The target is a ParA family protein from Gammaproteobacteria.

Target sequence: MKTISIFNNKGGVGKTTLTYHFAHALANLGHRTLVIDLDPQCNLTILGMDEDLIHSIWEAEDAFVEDFDKARLTRNPQQYNDLLSTPRSIHFLLKPTEDGVGDIPSLPPPHELADGLGLIPGRLTMHMYEDKISKLWSEAFQGDPQAIRTITKIRSLAKAYATKHDYEFVIMDTSPSLGALNKVIISTTDGFS

Starting binder sequence: MSDDEKIAEVFQYLADTFNSPDLYRALRVYRRAVREGDDRKIQRAFNEYMEALHEVLEEEARR

The two are predicted to dock like this:
Amino acid sequence: MKTISIFNNKGGVGKTTLTYHFAHALANLGHRTLVIDLDPQCNLTILGMDEDLIHSIWEAEDAFVEDFDKARLTRNPQQYNDLLSTPRSIHFLLKPTEDGVGDIPSLPPPHELADGLGLIPGRLTMHMYEDKISKLWSEAFQGDPQAIRTITKIRSLAKAYATKHDYEFVIMDTSPSLGALNKVIISTTDGFS
Amino acid sequence: MSDDEKIAEVFQYLADTFNSPDLYRALRVYRRAVREGDDRKIQRAFNEYMEALHEVLEEEARR
């Protein structure tokens, strides 16, 4: 499994198209690929998914992205398991780590963009963390424990999905910018332990 | 086939799709870096190809 991060200097539109073409080319050539949409603008999610499906996914998660354990505890186990049997946004998947609570018991299915091409959808509530996400890699480089836990969780999710679904490549579609981001990604890709 | 060689196949596919001299040139640099096995050169050549691809896609969008 190889993790690839894509960015550009001119904003999200060029990055979205770049990610779209690169991911589809990998899958078209028979290399099973997962894309994780980490961009708070959700351009890849919006480009790749039916609007009603996106809305349905986000509505089901509203309470969870506010307070994960509170939302989980207001549901019976069957309701919670049913939720985990459908595609979940990246924010939903990260929220237990963000809240410092117990992780989800199973890995929700990715959304299929095409044969051999999966997507972990973005979510607009990531805009609430836009400053945190854009600084995440810099804060981790400076040793911030919460940033390190978040990066570690993102990489462990990528590995778990790749193992379960036989993905050869995981592409992280992130917000632009900076050499510090690239350095952290390269280090965690080569030396993840 | 290594992951870097799989990426080279993708780069070839995209260069052919857009019939772009810049993508073919960037691909040649990438393949050389892969043959040499120099991880820093491979990463640099990867980034250069992706920048060339970004420029090609922006040109296509203006059509």
């Amino acid at each position: 499994m190889k993790t690839i991060s894509i960015f550009n200097n001119k904003g999200g539109v060029g990055k979205t198209t770049l990610t779209y073409h690169f991911a589809h080319a990998l899958a078209n050539l028979g290399h099973r690929t997962l894309v994780i949409d980490l961009d708070p603008q959700c351009n890849l999610t919006i480009l790749g998914m039916d609007e009603d499906l996106i809305h349905s996914i986000w509505e089901a998660e509203d309470a969870f992205v506010e307070d994960f354990d509170k939302a989980r505890l207001t549901r019976n186990p069957q309701q919670y398991n049913d939720l985990l049997s459908t595609p979940r946004s990246i924010h939903f998947l990260l929220k237990p780590t963000e809240d410092g609570v117990g992780d989800i018991p199973s890995l929700p299915p990715p959304h299929e963009l095409a044969d051999g091409l999966g997507l972990i959808p973005g979510r607009l509530t990531m805009h609430m963390y836009e400053d945190k996400i854009s600084k995440l890699w810099s804060e981790a480089f400076q040793g911030d424990p919460q940033a390190i836990r978040t990066i570690t969780k993102i990489r462990s999710l990528a590995k778990a999905y790749a193992t379960k679904h036989d993905y050869e490549f995981v592409i992280m579609d992130t917000s632009p910018s900076l050499g510090a981001l690239n350095k952290v990604i390269i280090s965690t890709t080569d030396g993840f332990s | 086939m290594s992951d870097d060689e799989k990426i080279a196949e993708v780069f070839q596919y995209l260069a052919d799709t857009f019939n772009s001299p810049d993508l073919y040139r960037a691909l040649r640099v990438y393949r050389r870096a892969v043959r040499e096995g120099d991880d820093r050169k491979i990463q640099r050549a990867f980034n250069e190809y992706m920048e060339a691809l970004h420029e090609v896609l922006e040109e296509e969008a203006r059509r």

All structures and outcomes here come from computational prediction, and none has been tested by experiment.

## Round 1: K6S

The starting design is our first reference. K6, in the binder's first helix, lies against the target's H31 and F169 and forms a salt bridge with its E168. With K6S, predicted binding is greatly reduced, and the model cannot place the binder with confidence. Serine has neither lysine's reach nor its charge, so it probably gives up both the packing and the salt bridge.

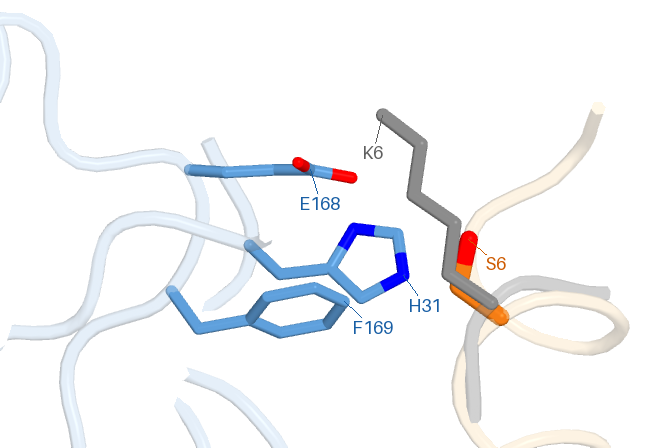
K6S near target residues H31, E168 and F169, with the old side chain in gray, the new one in orange and the target's residues in blue. Each close-up shows one of several predicted models, with close polar atoms joined by dashes; some don't hold up in repeat predictions, and the text doesn't count them.

## Round 2: H54D

H54D changes a histidine in the binder's third helix that rests against target loop residues K10 and G14. Predicted binding improves, and this design becomes the reference. The aspartate touches the target's L18 instead. A smaller polar side chain may fit beside this glycine-rich loop more easily than a ring does.

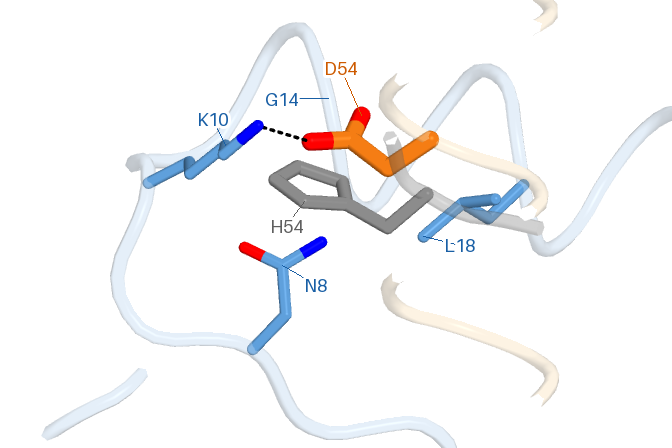
H54D with target residues N8, K10, G14 and L18.

## Round 3: K6Q

K6Q returns to the binder lysine that contacts the target's H31, E168 and F169. The variant is predicted to bind much worse. Glutamine still packs on H31 and F169, but a hydrogen bond to E168 replaces the salt bridge. Nearby, binder D3 loses the target's F169 and binder V10 loses its A25. A neutral partner for E168 seems insufficient to hold this helix in place.

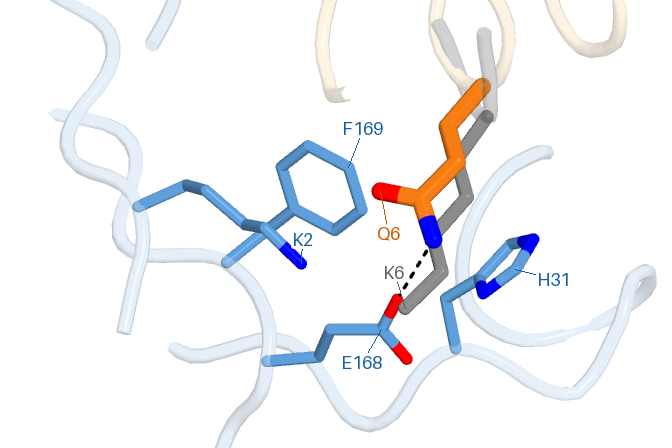
K6Q with target residues K2, H31, E168 and F169.

## Round 4: F46M

F46, in the binder's third helix, touches I4 on a target strand and F22 on a target helix. F46M reduces predicted binding. Methionine keeps I4 but loses F22, which suggests that a flexible chain spans this hydrophobic patch less well than a broad ring.

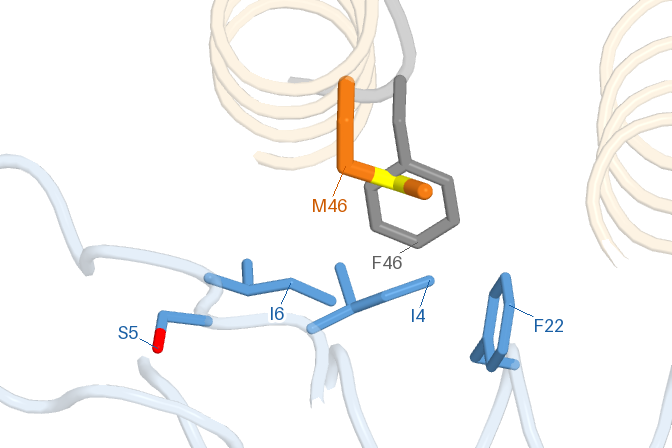
F46M with target residues I4, S5, I6 and F22.

## Round 5: L53V

L53V shortens a binder leucine that leans on the target's L18. Predicted binding falls sharply, leaving no reliable arrangement of the complex. Valine may be too short to reach L18, and its branching close to the backbone is also less favorable in a helix.

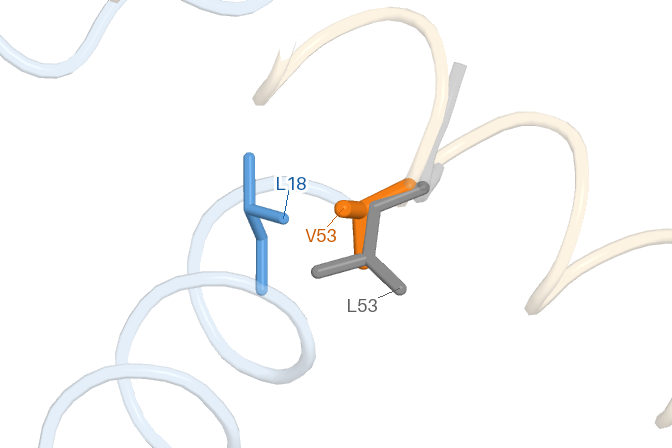
L53V with target residue L18.

## Round 6: K6R/E9K/E55K

Three binder positions change in K6R/E9K/E55K. K6 pairs with the target's E168 and packs on H31 and F169, E9 hydrogen-bonds to H31, and E55 has no consistent target contact. The combination is predicted to bind far worse, and its position on the target is uncertain. Arginine preserves the charge at position 6, so either its shape or the two charge reversals could be responsible.

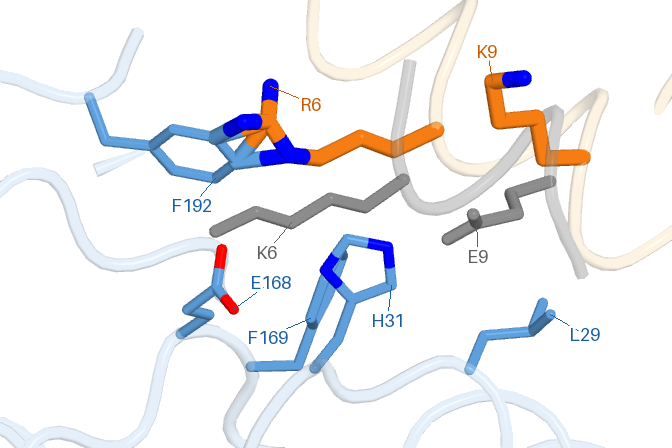
K6R and E9K with target residues L29, H31, E168, F169 and F192.

## Round 7: D4Y

Binder D4 forms a salt bridge with the target's K2. After D4Y, predicted binding is essentially unchanged, so the reference keeps D4. The tyrosine packs on target I4, while binder D3 shifts from K2 to hydrogen bonds with target S187 and T189. Binder L57 loses touch with target T17 and L18. Gains and losses may cancel, and the salt bridge appears replaceable.

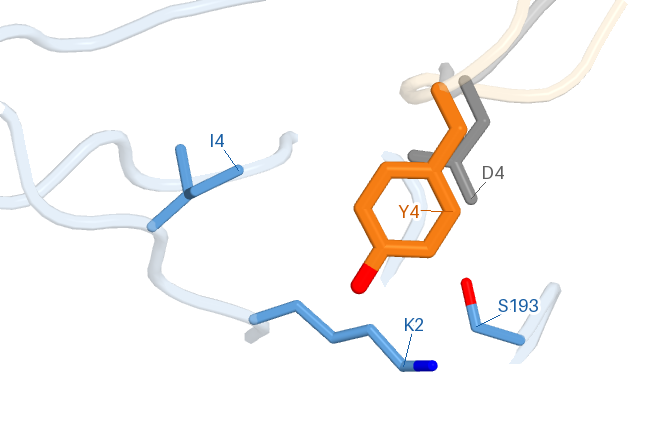
D4Y with target residues K2, I4 and S193.

## Round 8: D3Y/E9Q/F46I

Before D3Y/E9Q/F46I, binder D3 lies against the target's K2 and F169, E9 hydrogen-bonds to its H31, and F46 covers its I4 and F22. Together these substitutions improve predicted binding, and all three enter the reference.

Y3 keeps the aspartate's partners and adds the target's I4 and I186, while Q9 retains the bond to H31. I46 holds I4 but misses F22, which binder F11 also loses. Elsewhere, binder Y13 gains packing on target N28, and binder Q43 bonds to the backbone of target S5. The tyrosine's larger surface is a plausible source of the gain, but this round cannot separate the three effects.

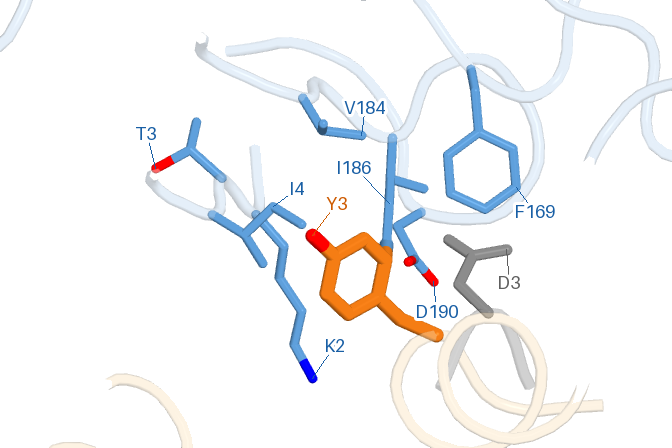
D3Y with target residues K2, T3, I4, F169, V184, I186 and D190.

## Round 9: L14M

L14M alters a leucine in the binder's first helix that sits against the target's A25. This design is predicted to bind worse. Methionine keeps A25 and even reaches F22, so the contacts do not explain the decline. Holding a more flexible side chain still may cost more than the extra packing returns.

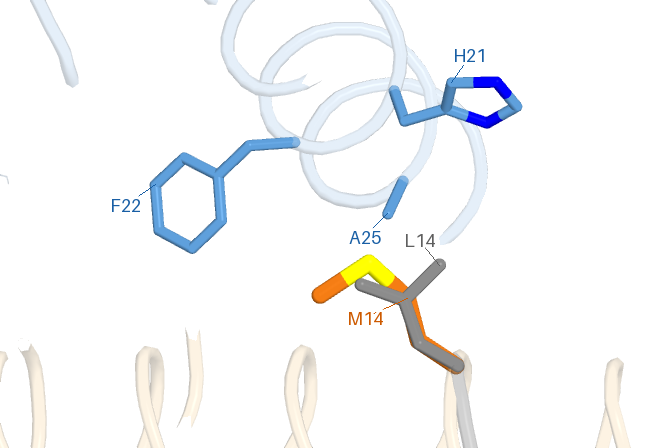
L14M with target residues H21, F22 and A25.

## Round 10: Y13F

Binder Y13 lies across the target's A25, N28 and L29 and hydrogen-bonds to N28. Y13F removes its hydroxyl, and predicted binding is strongly reduced. The ring keeps the same neighbors, and binder F11 regains target F22, but the hydrogen bond is gone. That points to the hydroxyl as an important anchor on the target helix.

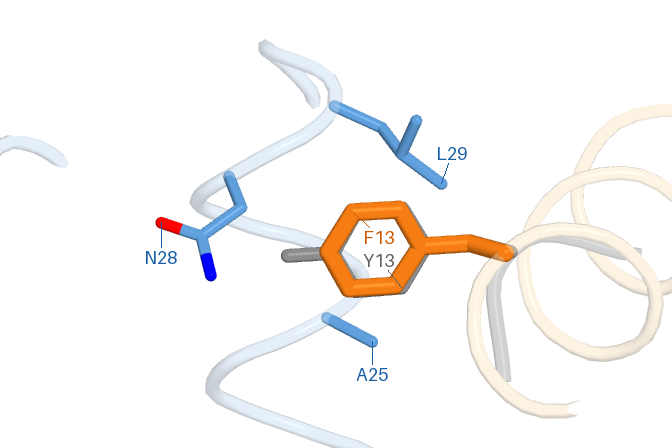
Y13F with target residues A25, N28 and L29.

## Round 11: E51D/L53Y/L57M

E51D/L53Y/L57M falls entirely in the binder's third helix. E51 only grazes the target's N9, L53 rests on its L18, and L57 contacts its T17 and H21. Predicted binding is far poorer, and the model finds no convincing placement. Tyrosine could be too bulky beside L18, although either of the other substitutions might contribute.

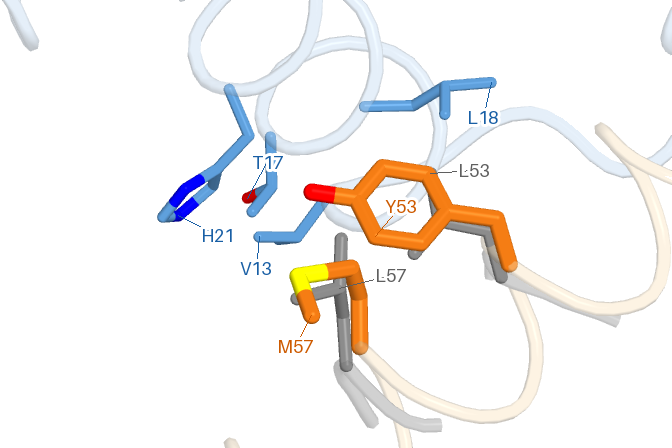
L53Y and L57M with target residues V13, T17, L18 and H21.

## Round 12: I7A

I7, in the binder's first helix, packs against the target's F22. With I7A, the binder is predicted to bind much worse and has no well-defined position on the target. Trimming isoleucine to a methyl group probably leaves a gap in the hydrophobic center of the interface.

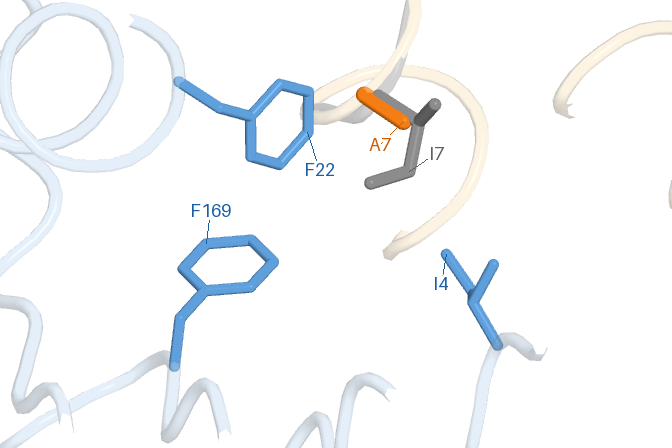
I7A with target residues I4, F22 and F169.

## Round 13: V10A

One helical turn along, binder V10 meets the target's F22, A25, L26 and L29. V10A improves predicted binding and is carried forward.

Alanine keeps all of these partners except L29. Around it, binder K6 gains packing on target E168, I7 on target F169 and F11 on target F22, although binder Y3 and M50 lose target I4 and L18, respectively. A smaller residue may let the two helices settle closer together, and alanine also favors helix formation.

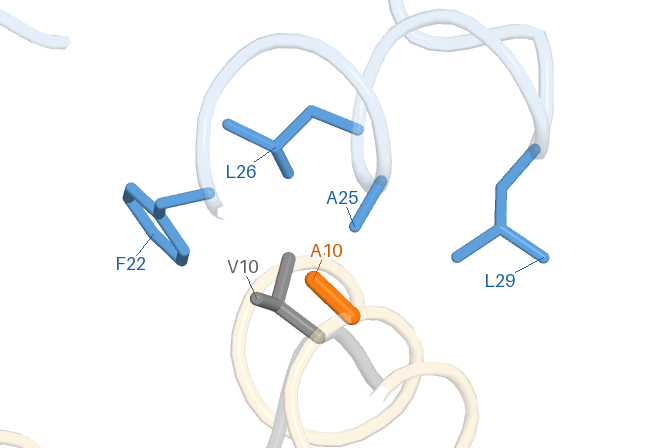
V10A with target residues F22, A25, L26 and L29.

## Round 14: F18Y

F18Y adds a hydroxyl to a binder ring that just brushes the target's H21. Predicted binding stays about the same, and the reference retains F18. The tyrosine makes equally light contact, while binder L14 loses its packing on H21. This position probably lies too near the edge for the hydroxyl to matter.

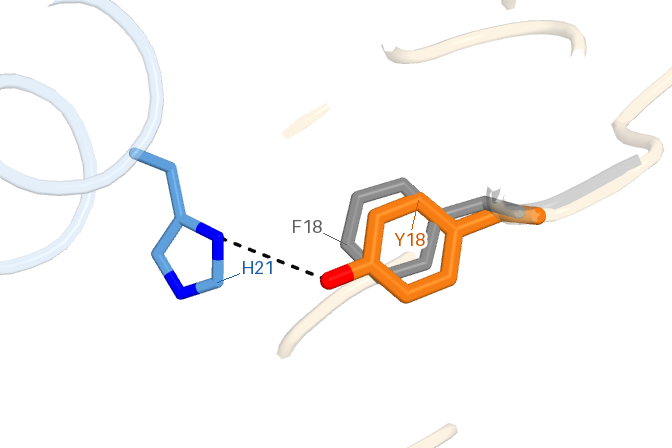
F18Y with target residue H21.

## Round 15: I46F

Binder I46 touches the target's I4, and I46F restores the starting residue. The resulting design is predicted to bind better and becomes the reference.

Phenylalanine spans the target's I4, I6 and F22. Binder Y3 gains packing and a backbone hydrogen bond at target M1, while binder Q43 and N47 lose target S5 and F7, respectively. As in round 4, the ring seems to fill this patch best. Round 8 may therefore have gained in spite of F46I.

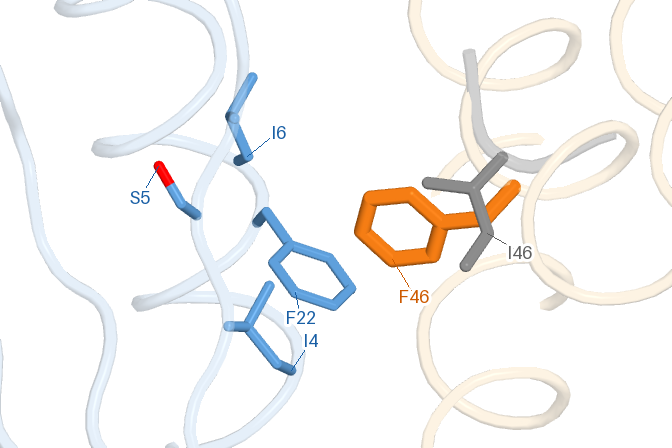
I46F with target residues I4, S5, I6 and F22.

## Round 16: D54N

In the current reference, binder D54 packs on the target's G12 and L18 and hydrogen-bonds to the backbone of its V13 and G14. D54N makes little difference to predicted binding, so D54 stays. Asparagine keeps L18 and bonds to target N8 instead, while binder F46 loses target I6. A compact polar side chain appears to matter more here than negative charge.

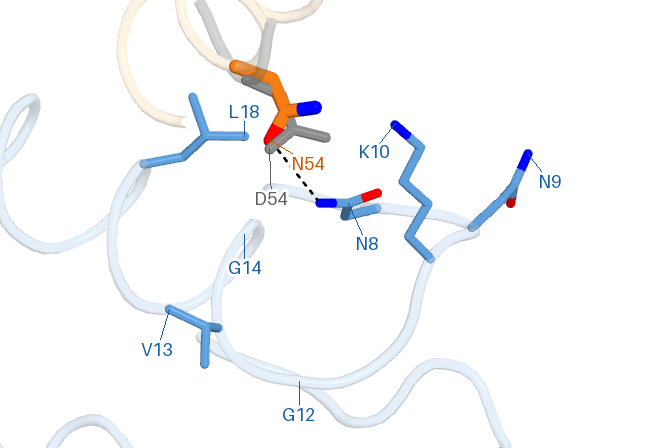
D54N with target residues N8, N9, K10, G12, V13, G14 and L18.

## Round 17: A10S/F46M/E58D

A10S/F46M/E58D involves both contacting helices. Binder A10 sits against the target's F22, A25 and L26, F46 covers its I4, I6 and F22, and E58 skims its G12 and V13. Predicted binding drops steeply.

S10 keeps the same neighbors, M46 only grazes I4, D58 packs on G12, and binder M50 regains target L18. F46M was unfavorable alone and probably contributes. A serine hydroxyl among nonpolar residues may add to the cost, though that substitution is not isolated.

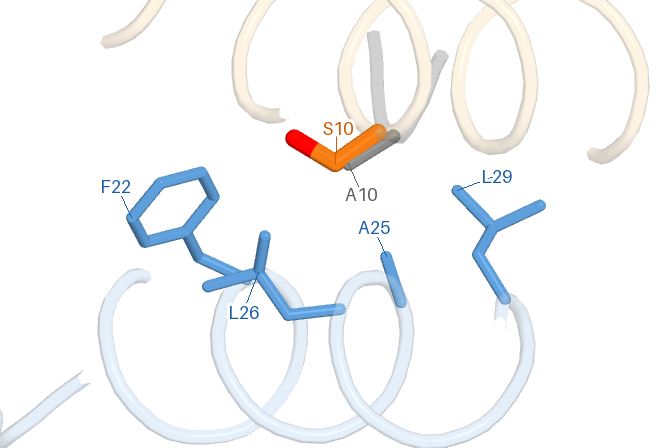
A10S with target residues F22, A25, L26 and L29.

## Round 18: K6Y

K6Y replaces the binder lysine that packs on the target's H31, E168 and F169 and forms a salt bridge with E168. The model predicts much worse binding. Tyrosine retains H31 and F169 but loses E168 entirely. As with glutamine, packing apparently cannot make up for the missing charge pair.

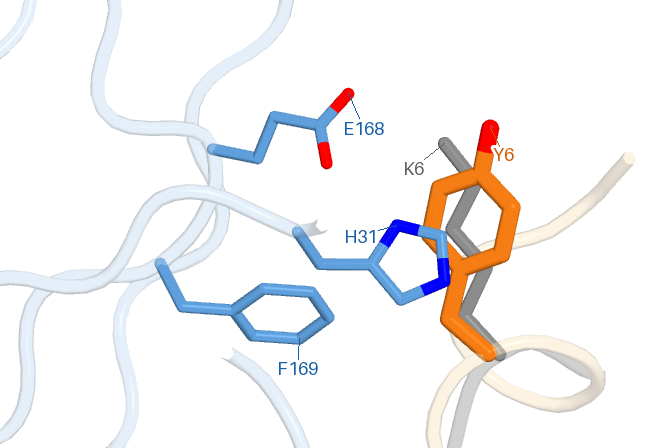
K6Y with target residues H31, E168 and F169.

## What the target favors

The best design is the reference from round 15. It carries D3Y/E9Q/V10A/H54D, has a confidently modelled interface, and is predicted to bind far better than the start.

Final binder sequence: MSYDEKIAQAFQYLADTFNSPDLYRALRVYRRAVREGDDRKIQRAFNEYMEALDEVLEEEARR

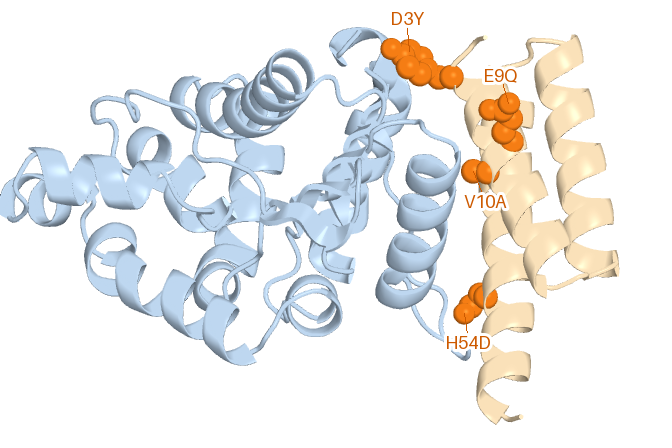
The whole final complex, with the target in pale blue, the binder in pale orange and the side chains that differ from the start as orange spheres.

The predictions favor a close hydrophobic fit around the target's F22. Binder position 7 needs a substantial nonpolar side chain such as isoleucine, position 10 does best with a small alanine, and position 46 prefers phenylalanine across target I4, I6 and F22. Leucine is the best residue tried at binder position 14, beside target A25, and at 53, against target L18.

Around that core, the predictions favor specific polar partners: binder K6 for target E168, binder Y13 for target N28, and a compact aspartate or asparagine at binder position 54 beside the glycine-rich loop. Y3 and Q9 belong to the best design, but their individual value is unresolved. Binder positions 4 and 18 each tolerate tyrosine.

The changes to avoid, on these predictions, are replacing K6, removing the Y13 hydroxyl, shrinking I7 or L53, and putting methionine at position 14 or 46.